# Tuning a nanobody against a DUF7718 domain

The surface this nanobody covers has two parts: a helical stretch rich in glutamate and arginine, and a neighbouring hydrophobic patch where helix meets strands, edged with lysines. It belongs to a DUF7718 domain-containing protein from unclassified Candidatus Micrarchaeota. All structures and outcomes here are computed predictions, with nothing measured at the bench.

Target: MEKKKGKIVVSDGAIIHWEKEFAGRPPKMVGFSVSLVASGLKGGPCVWRADTSHGFAHEHQEWNGLRIPLRGKDYNKLYENCLEKISENHRRYMELFKEKRQEK

Starting nanobody: QVQLQESGGGLVQPGGSLRLSCAASGFTFSSYAMSWVRQAPGEGREWVSDINRYDGNTFYADSVKGRFTIARDNVKNTLYLLMDSLKSDDTAVYYCARFFILKSGDQYKLVFHWGQGTQVTVSS

The two are predicted to dock like this:
Amino acid sequence: MEKKKGKIVVSDGAIIHWEKEFAGRPPKMVGFSVSLVASGLKGGPCVWRADTSHGFAHEHQEWNGLRIPLRGKDYNKLYENCLEKISENHRRYMELFKEKRQEK
Amino acid sequence: QVQLQESGGGLVQPGGSLRLSCAASGFTFSSYAMSWVRQAPGEGREWVSDINRYDGNTFYADSVKGRFTIARDNVKNTLYLLMDSLKSDDTAVYYCARFFILKSGDQYKLVFHWGQGTQVTVSS
């Protein structure tokens, strides 16, 4: 089993953390996670993530608590789509999260 | 090769309106999210607005909400910023930007491609 990870700075106070897991011969992606982290807020909370926990790909929207299944079984393609999605939407999701946090 | 050329800036009175355009070439325009970013004299770059490619949703900085409208025309490969109710604080160079994730080996980075900018001056 092989894991790779890294991060992408997307703005001042926002970081994408990613992780990919491979197994077998030849290596096949068996898991991933992509997280948007509000590094400028106390505790570095997760704002949004997509991951393959519990054996399938799904998205978490932390501003509303929704868990959304992602269609498909090609984890490489799902991972790439998730990475692109969050790179386009990080400002929008950060704002939704901040608005929800202020209500509390 | 990739080119972003902004136009439509100028001198306008407070309360006035302008339409900025950004002509895009050298890439498949409809496949990318786009932004407007501005820079006032002596300040860092300030994000203004995004329009994404997935659902065409738009998003705005609080400082411009209700006054500015971002739009794109994927047939003409052109990005627009419609600016209404202009204030002196809107004086800046306005840049069109393309952004995307670049994979380099096993790592990733967010890359921005900027235009040359167009000057907007709001002065009485």

Numbering is sequential along each chain, rather than by an antibody scheme. Initially, the binder's Ala33, Asn52, Arg53 and Phe99 gather around target Glu88. Binder Trp47 and Phe59 lie against target Arg91, while CDR3 covers the hydrophobic patch. Each trial is made from, and compared with, the best design so far, called the baseline.

## The helical face and the adjoining strands

Trial 1, A33Y+I101S, ranks lower than the starting design. Before mutation, Ala33 in CDR1 rests against target Glu88, and Ile101 in CDR3 meets target Ile8, Leu83 and Ser87. The variant cannot be placed reliably on the target. Tyrosine may crowd the helix, or serine may leave the hydrophobic patch poorly covered, but the effects cannot be separated.

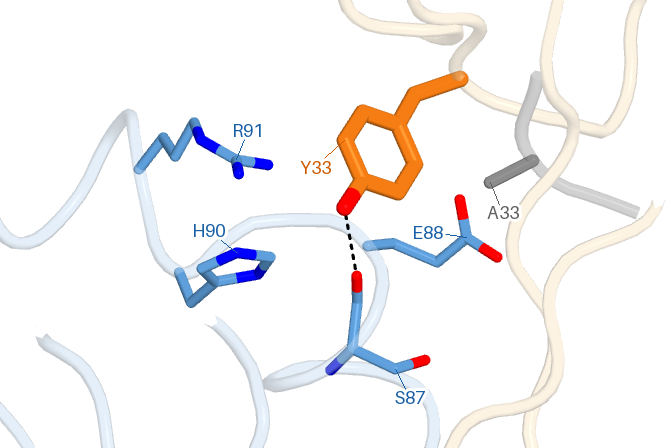
A33Y near target Ser87, Glu88, His90 and Arg91, with the old side chain gray, the new one orange and the target's residues blue. In every panel, a dashed line is a polar contact in that particular model; only those that persist from model to model count as bonds in the text.

Trial 2, N57S+F59Y+I101L, is predicted to boost binding and becomes the baseline. In CDR2, Ser57 settles against target Arg92, which asparagine only grazes, and Tyr59 keeps phenylalanine's contacts with target Arg91, Arg92 and Glu95. Leu101 meets the same target residues as isoleucine. Elsewhere, framework Lys65 gains a salt bridge to target Glu99, while binder Tyr108 loses its hydrogen bond to target Lys20. A closer fit along the helical face is plausible, though no single mutation can take the credit.

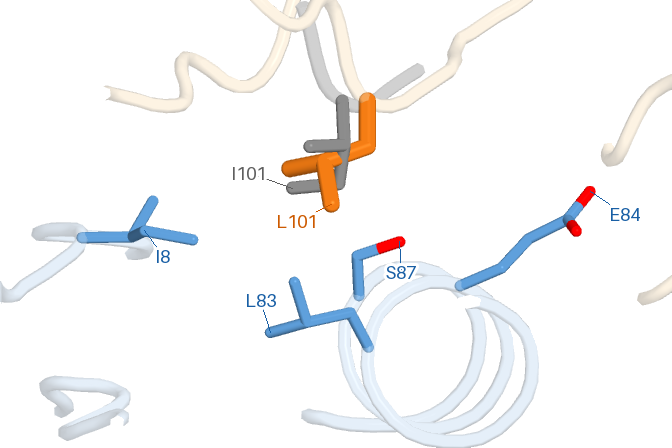
I101L beside target Ile8, Leu83, Glu84 and Ser87.

With A33G, trial 3 ranks far lower. Glycine removes the methyl group from the binder alanine lying against target Glu88, and no dependable bound arrangement emerges. That methyl may fill a small space, or alanine may keep CDR1 less flexible than glycine does.

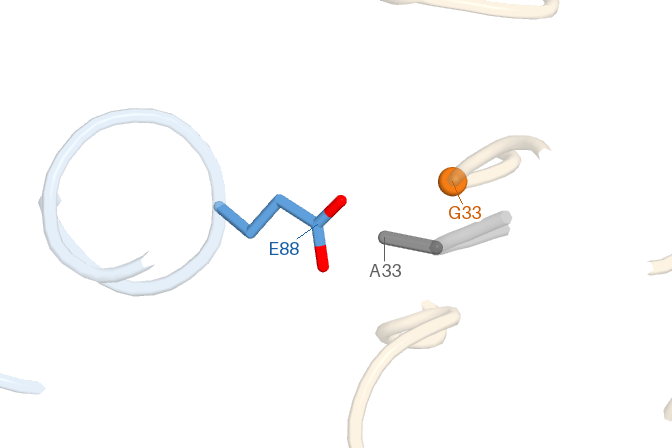
A33G next to target Glu88.

Trial 4 makes Q107L, which is predicted to diminish binding greatly. Gln107 in CDR3 only brushes target Lys5, Gly6 and Trp18 on the strands, yet the leucine variant has no convincing placement. Such light contacts do not explain so large a drop.

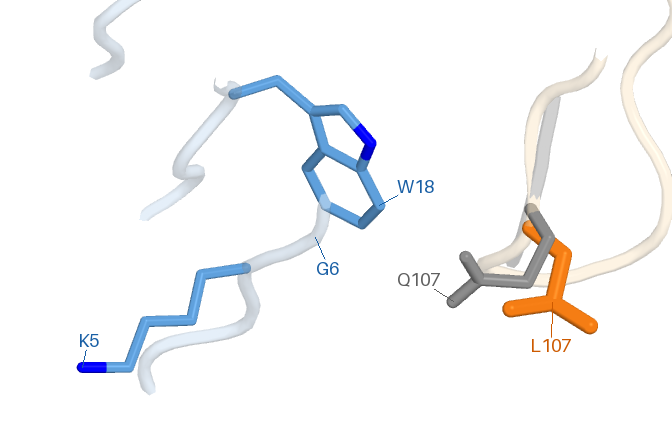
Q107L near target Lys5, Gly6 and Trp18.

## Around target Glu84 and Glu88

In trial 5, R53K ranks lower. Arg53 in CDR2 forms salt bridges with target Glu84 and Glu88 and lies against the latter, and lysine does the same. The contacts therefore leave the result unexplained, although lysine's amine offers a different hydrogen-bonding geometry from arginine's flat guanidinium group.

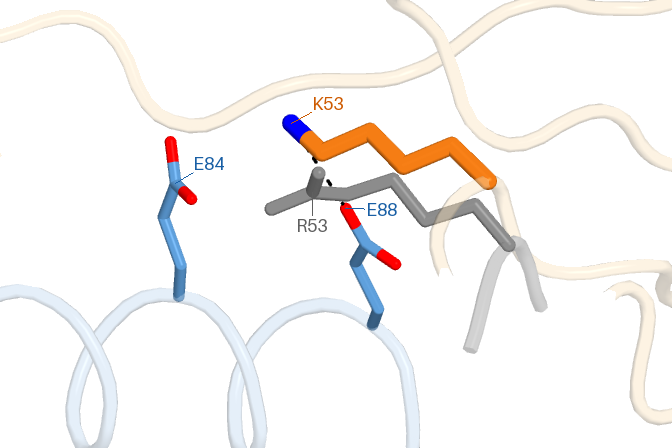
R53K with target Glu84 and Glu88.

R53S+F112Y, trial 6, ranks higher, and both mutations are carried forward. Ser53 gives up the salt bridges and instead hydrogen bonds to target Glu88, including through backbone. In CDR3, Tyr112 hydrogen bonds to target Arg91, which phenylalanine hardly reaches, and binder Asp50 also comes to rest against that arginine.

An acidic patch evidently does not require a positive partner at position 53. Exposed salt bridges compete with water, so short, well-placed polar groups may serve as well. This trial alone cannot say which mutation drives the gain.

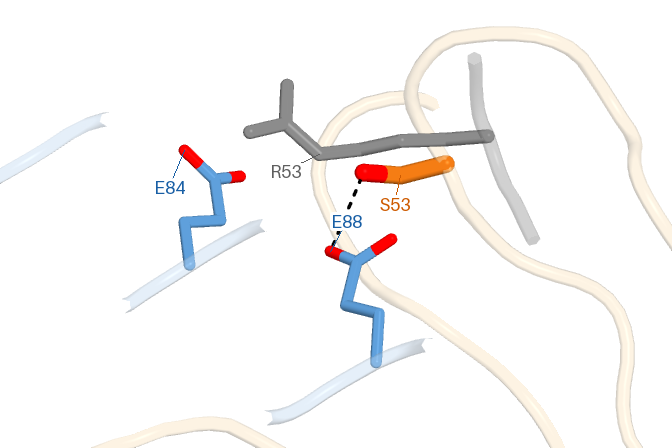
R53S with target Glu84 and Glu88.

## The CDR3 loop and the lysine edge

Trial 7 introduces S104T and is predicted to boost binding, so Thr104 joins the baseline. Neither serine nor threonine at this CDR3 position keeps a contact with the target, and neighbouring Lys103 actually loses a salt bridge to target Glu80. The contacts do not account for the gain. Threonine's branched side chain might restrict the loop to a more suitable shape.

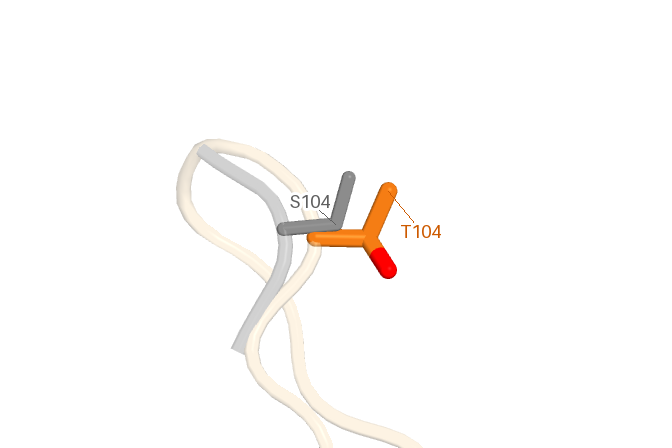
S104T, with no target residue close enough to be drawn.

For trial 8, A33V+D106Y, the ranking is far lower. In the baseline, binder Ala33 touches target Glu88, and Asp106 in CDR3 lies against target Lys4 and forms a salt bridge with it. The variant's position on the target is uncertain. Tyrosine cannot supply that negative charge, and valine may be too bulky beside the helix, so either or both could be responsible.

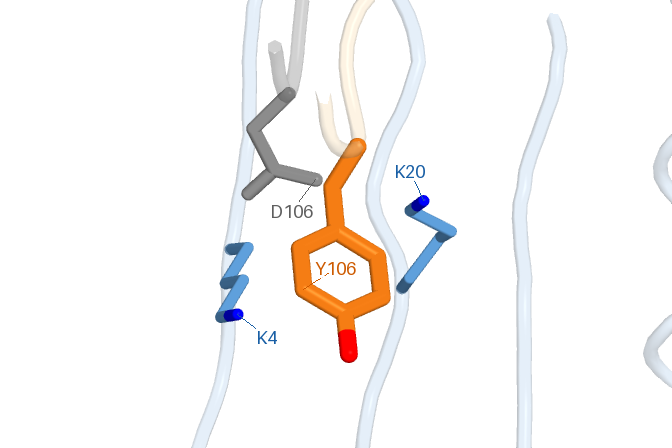
D106Y near target Lys4 and Lys20.

## CDR2 and its neighbours along the helical face

Trial 9, Y54F, is predicted to diminish binding. Tyr54 in CDR2 only skims target Glu88, whereas phenylalanine lies against target Glu84, Lys85 and Glu88. Binder Tyr59 gains a hydrogen bond to target Glu95, but binder Lys65 loses its salbridge-forming contact with that glutamate, and binder Ser57 leaves target Arg92. Extra contact between a nonpolar ring and charged residues may be a poor exchange for those losses.

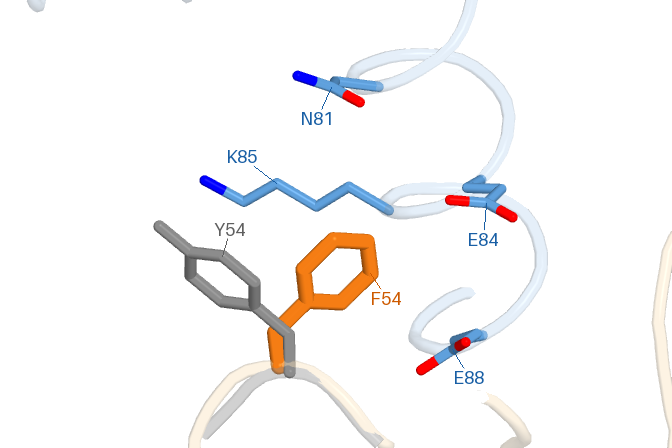
Y54F beside target Asn81, Glu84, Lys85 and Glu88.

Trial 10 combines A33S+N52Q and ranks far lower. Both original binder residues touch target Glu88, and Asn52 also hydrogen bonds to target Asn89. The variant yields no trustworthy complex. An added hydroxyl and an added methylene are modest changes, which suggests a tight fit for at least one of these side chains.

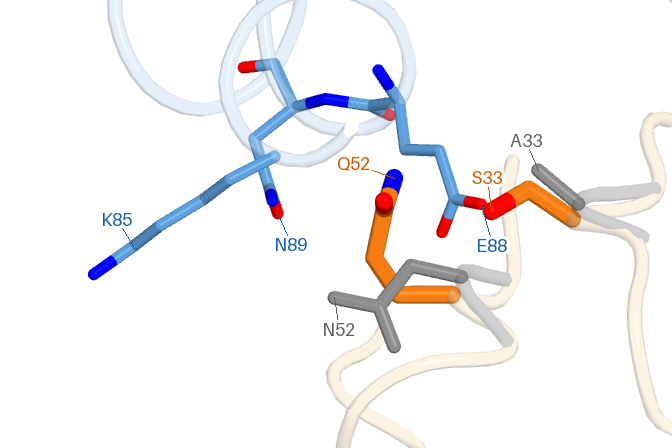
A33S+N52Q laid onto the baseline's pose, with target Lys85, Glu88 and Asn89.

Y59F+F99M+Y112F, in trial 11, is predicted to diminish binding sharply. Phe59 still covers target Arg91, Arg92 and Glu95, and Met99 in CDR3 touches target Ser87 as well as Glu88. Phe112, however, lacks the hydroxyl that bonds to target Arg91. Binder Ser57 also loses contact with target Arg92, and framework Lys65 loses its salt bridges to target Glu95 and Glu99. Since packing at positions 59 and 99 survives, the missing polar interactions are a likely cause.

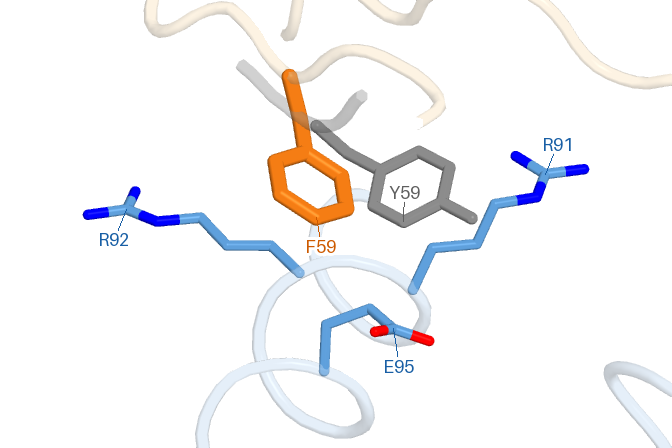
Y59F against target Arg91, Arg92 and Glu95.

## Where CDR3 meets helix and strands

Trial 12, L101E+Q107I+Y108I, ranks far lower. In the baseline, binder Leu101 and Tyr108 share target Ile8 and Leu83, and the tyrosine also contacts target Trp18 and hydrogen bonds to target Tyr79. Binder Gln107 just grazes the strands. No reliable complex is predicted for the variant. Placing a carboxylate on a hydrophobic patch and removing an aromatic ring could each be costly, and trial 4 already casts doubt on an aliphatic residue at position 107.

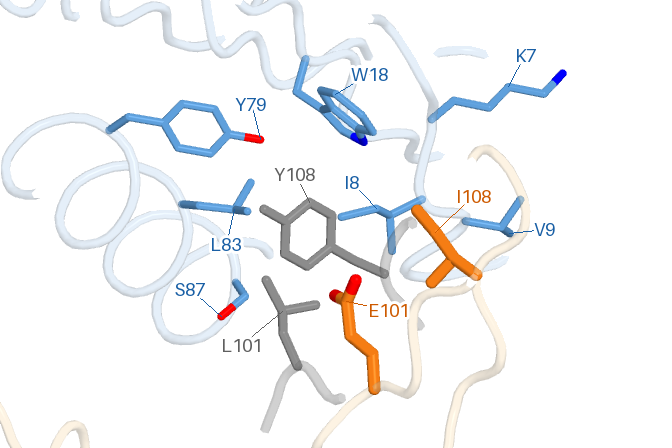
L101E+Y108I laid onto the baseline's pose, with target residues including Ile8, Trp18, Tyr79 and Leu83.

In trial 13, F99I is predicted to diminish binding severely. Binder Phe99 lies against target Glu88, and with isoleucine the binding mode becomes uncertain. A flat ring can rest along the nonpolar stem of a glutamate in a way that a shorter, branched side chain may not. Hydrophobicity alone seems insufficient here.

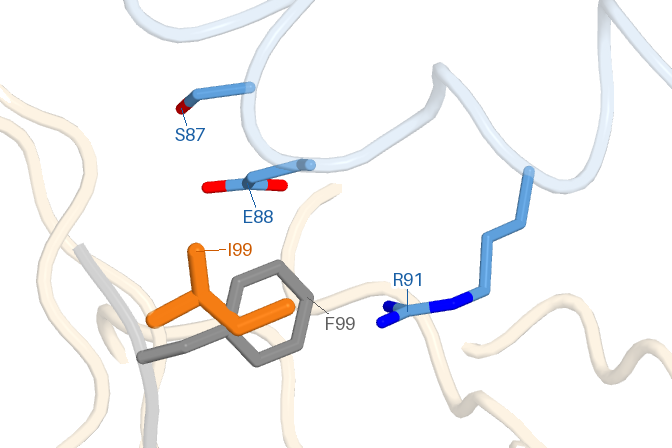
F99I near target Ser87, Glu88 and Arg91.

## From target Arg91 to the hydrophobic patch

Trial 14, D50E+K103R, ranks lower. Glu50 in CDR2 retains aspartate's packing and salt bridge with target Arg91, while Arg103 leaves a positive charge near target Lys20, just as lysine does.

The differences appear elsewhere. Binder Tyr54 gains packing and Asp55 a salt bridge with target Arg92. At target Glu88, binder Ala33 gains a backbone hydrogen bond, but Ser53 loses one, and Ala33 and Asn52 lose their packing. The larger side chains may shift the binder enough to disturb the fit around that glutamate.

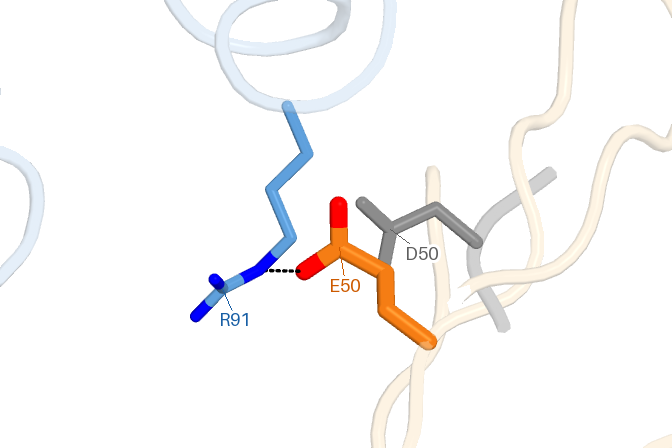
D50E beside target Arg91.

With S31D+L101I, trial 15 ranks far lower. Ser31 in CDR1 sits at the fringe of target Glu84 and Glu88, and binder Leu101 contacts target Ile8, Leu83 and Ser87. The variant has no well-defined placement. Isoleucine makes those same contacts in the starting design, so repulsion between Asp31 and the glutamates is a reasonable suspect, although it is not tested alone.

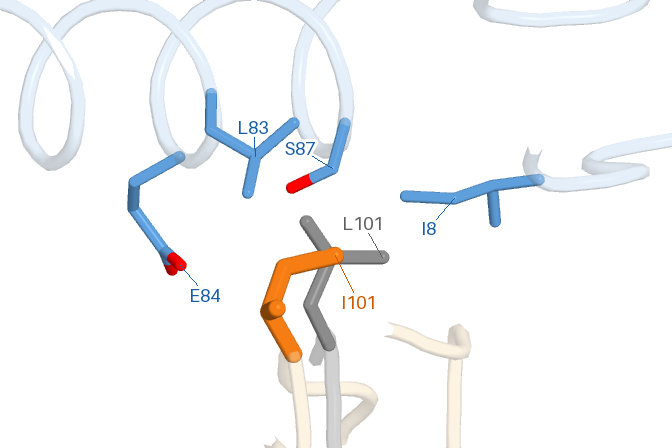
L101I beside target Ile8, Leu83, Glu84 and Ser87.

Trial 16 makes L102E and is predicted to diminish binding. Neither side chain at this CDR3 position touches the target consistently, but binder Ser57 loses its contact with target Arg92, and framework Lys65 its salt bridge to target Glu95. The effect is presumably indirect, perhaps through loop shape or added negative charge near an acidic surface.

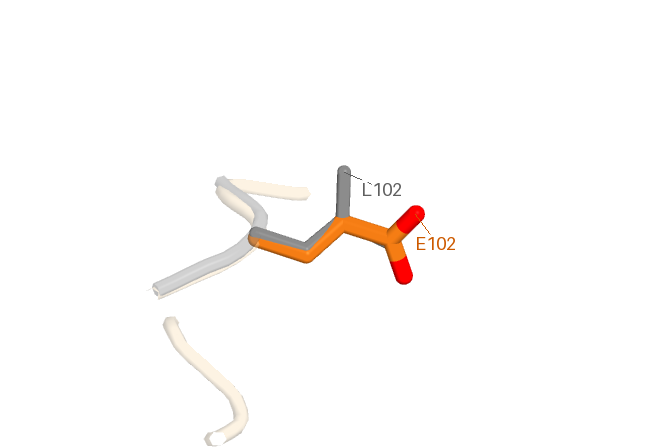
L102E, with no target residue near enough to be drawn.

## Target Asn89, Arg92 and the Trp18 patch

Trial 17, N52L+S57Y+Y112F, ranks far lower. Leu52 still touches target Glu88 but cannot make asparagine's hydrogen bond to target Asn89. Tyr57 stays against target Arg92, while Phe112 loses the bond to target Arg91. Binder Tyr54 gains contact with target Asn89, but Phe99 parts from target Glu88, and Lys65 from target Glu99. As in trial 11, a large drop accompanies the loss of Tyr112 and other polar interactions, without any one being isolated.

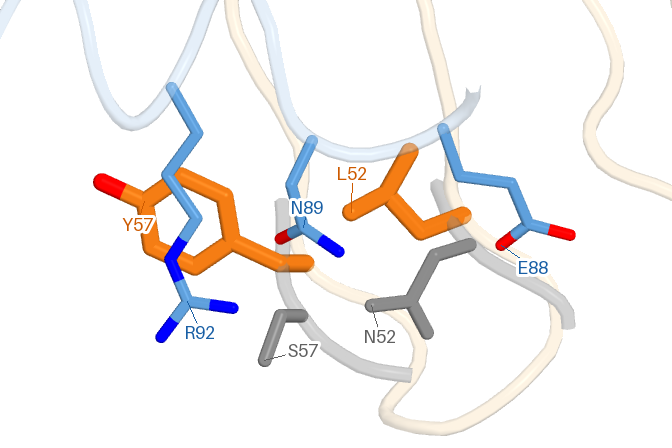
N52L+S57Y near target Glu88, Asn89 and Arg92.

Y108L, trial 18, is predicted to diminish binding greatly. Binder Tyr108 lies against target Ile8, Trp18 and Leu83 and hydrogen bonds to target Tyr79, whereas the leucine variant cannot be positioned with confidence. Leucine is hydrophobic but has neither the broad ring nor the hydroxyl, and this patch probably depends on one or both.

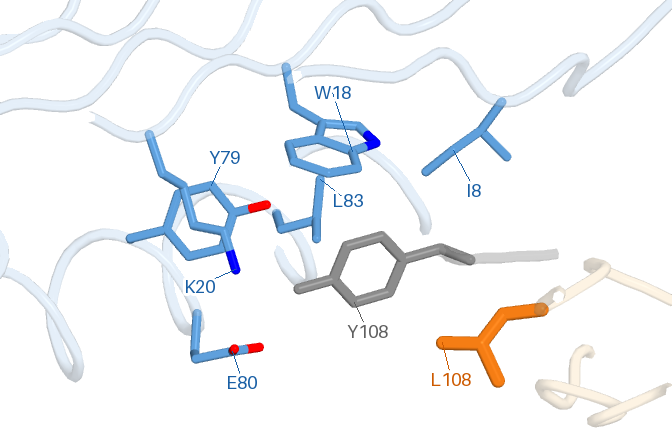
Y108L laid onto the baseline's pose, with target residues including Ile8, Trp18, Tyr79 and Leu83.

## The whole interface

The best design is the baseline set in trial 7, carrying R53S+N57S+F59Y+I101L+S104T+F112Y. It ranks far higher than the starting nanobody, and its interface is predicted with confidence.

Final nanobody: QVQLQESGGGLVQPGGSLRLSCAASGFTFSSYAMSWVRQAPGEGREWVSDINSYDGSTYYADSVKGRFTIARDNVKNTLYLLMDSLKSDDTAVYYCARFFLLKTGDQYKLVYHWGQGTQVTVSS

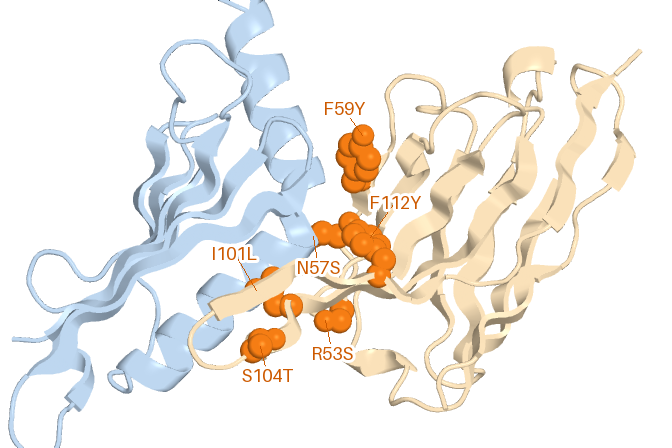
The final complex, with the target pale blue, the binder pale orange and the side chains that differ from the start as orange spheres.

Around target Glu88, the predictions favor a close-fitting group of binder residues: small Ala33, aromatic Phe99, and the short hydrogen-bonding side chains of Asn52 and Ser53. At target Arg91, they favor binder Trp47 for packing, Asp50 for opposite charge and Tyr112 for its hydroxyl. Binder Ser57, Tyr59 and Lys65 extend the interface over target Arg92, Glu95 and Glu99. Several of these residues arrive together or are never varied, so their individual worth is less certain.

On the hydrophobic patch, the favored binder has aliphatic Leu101 and aromatic Tyr108, with Leu110 against target Val10 and acidic Asp106 paired with target Lys4. The predictions also prefer Leu102, Thr104 and Gln107 in CDR3, despite their having little or no target contact.

The predictions argue against removing Ala33's methyl group, replacing the rings at 99 or 108 with branched aliphatic side chains, and dropping Tyr54's hydroxyl. Variants that enlarge residue 33 or add an acid at 31, 101 or 102 also rank lower, though of these only position 102 is tested alone. Overall, they favor a binder that keeps its hydrogen bonds and salt bridges along the helical face while covering the hydrophobic patch with side chains of matching shape.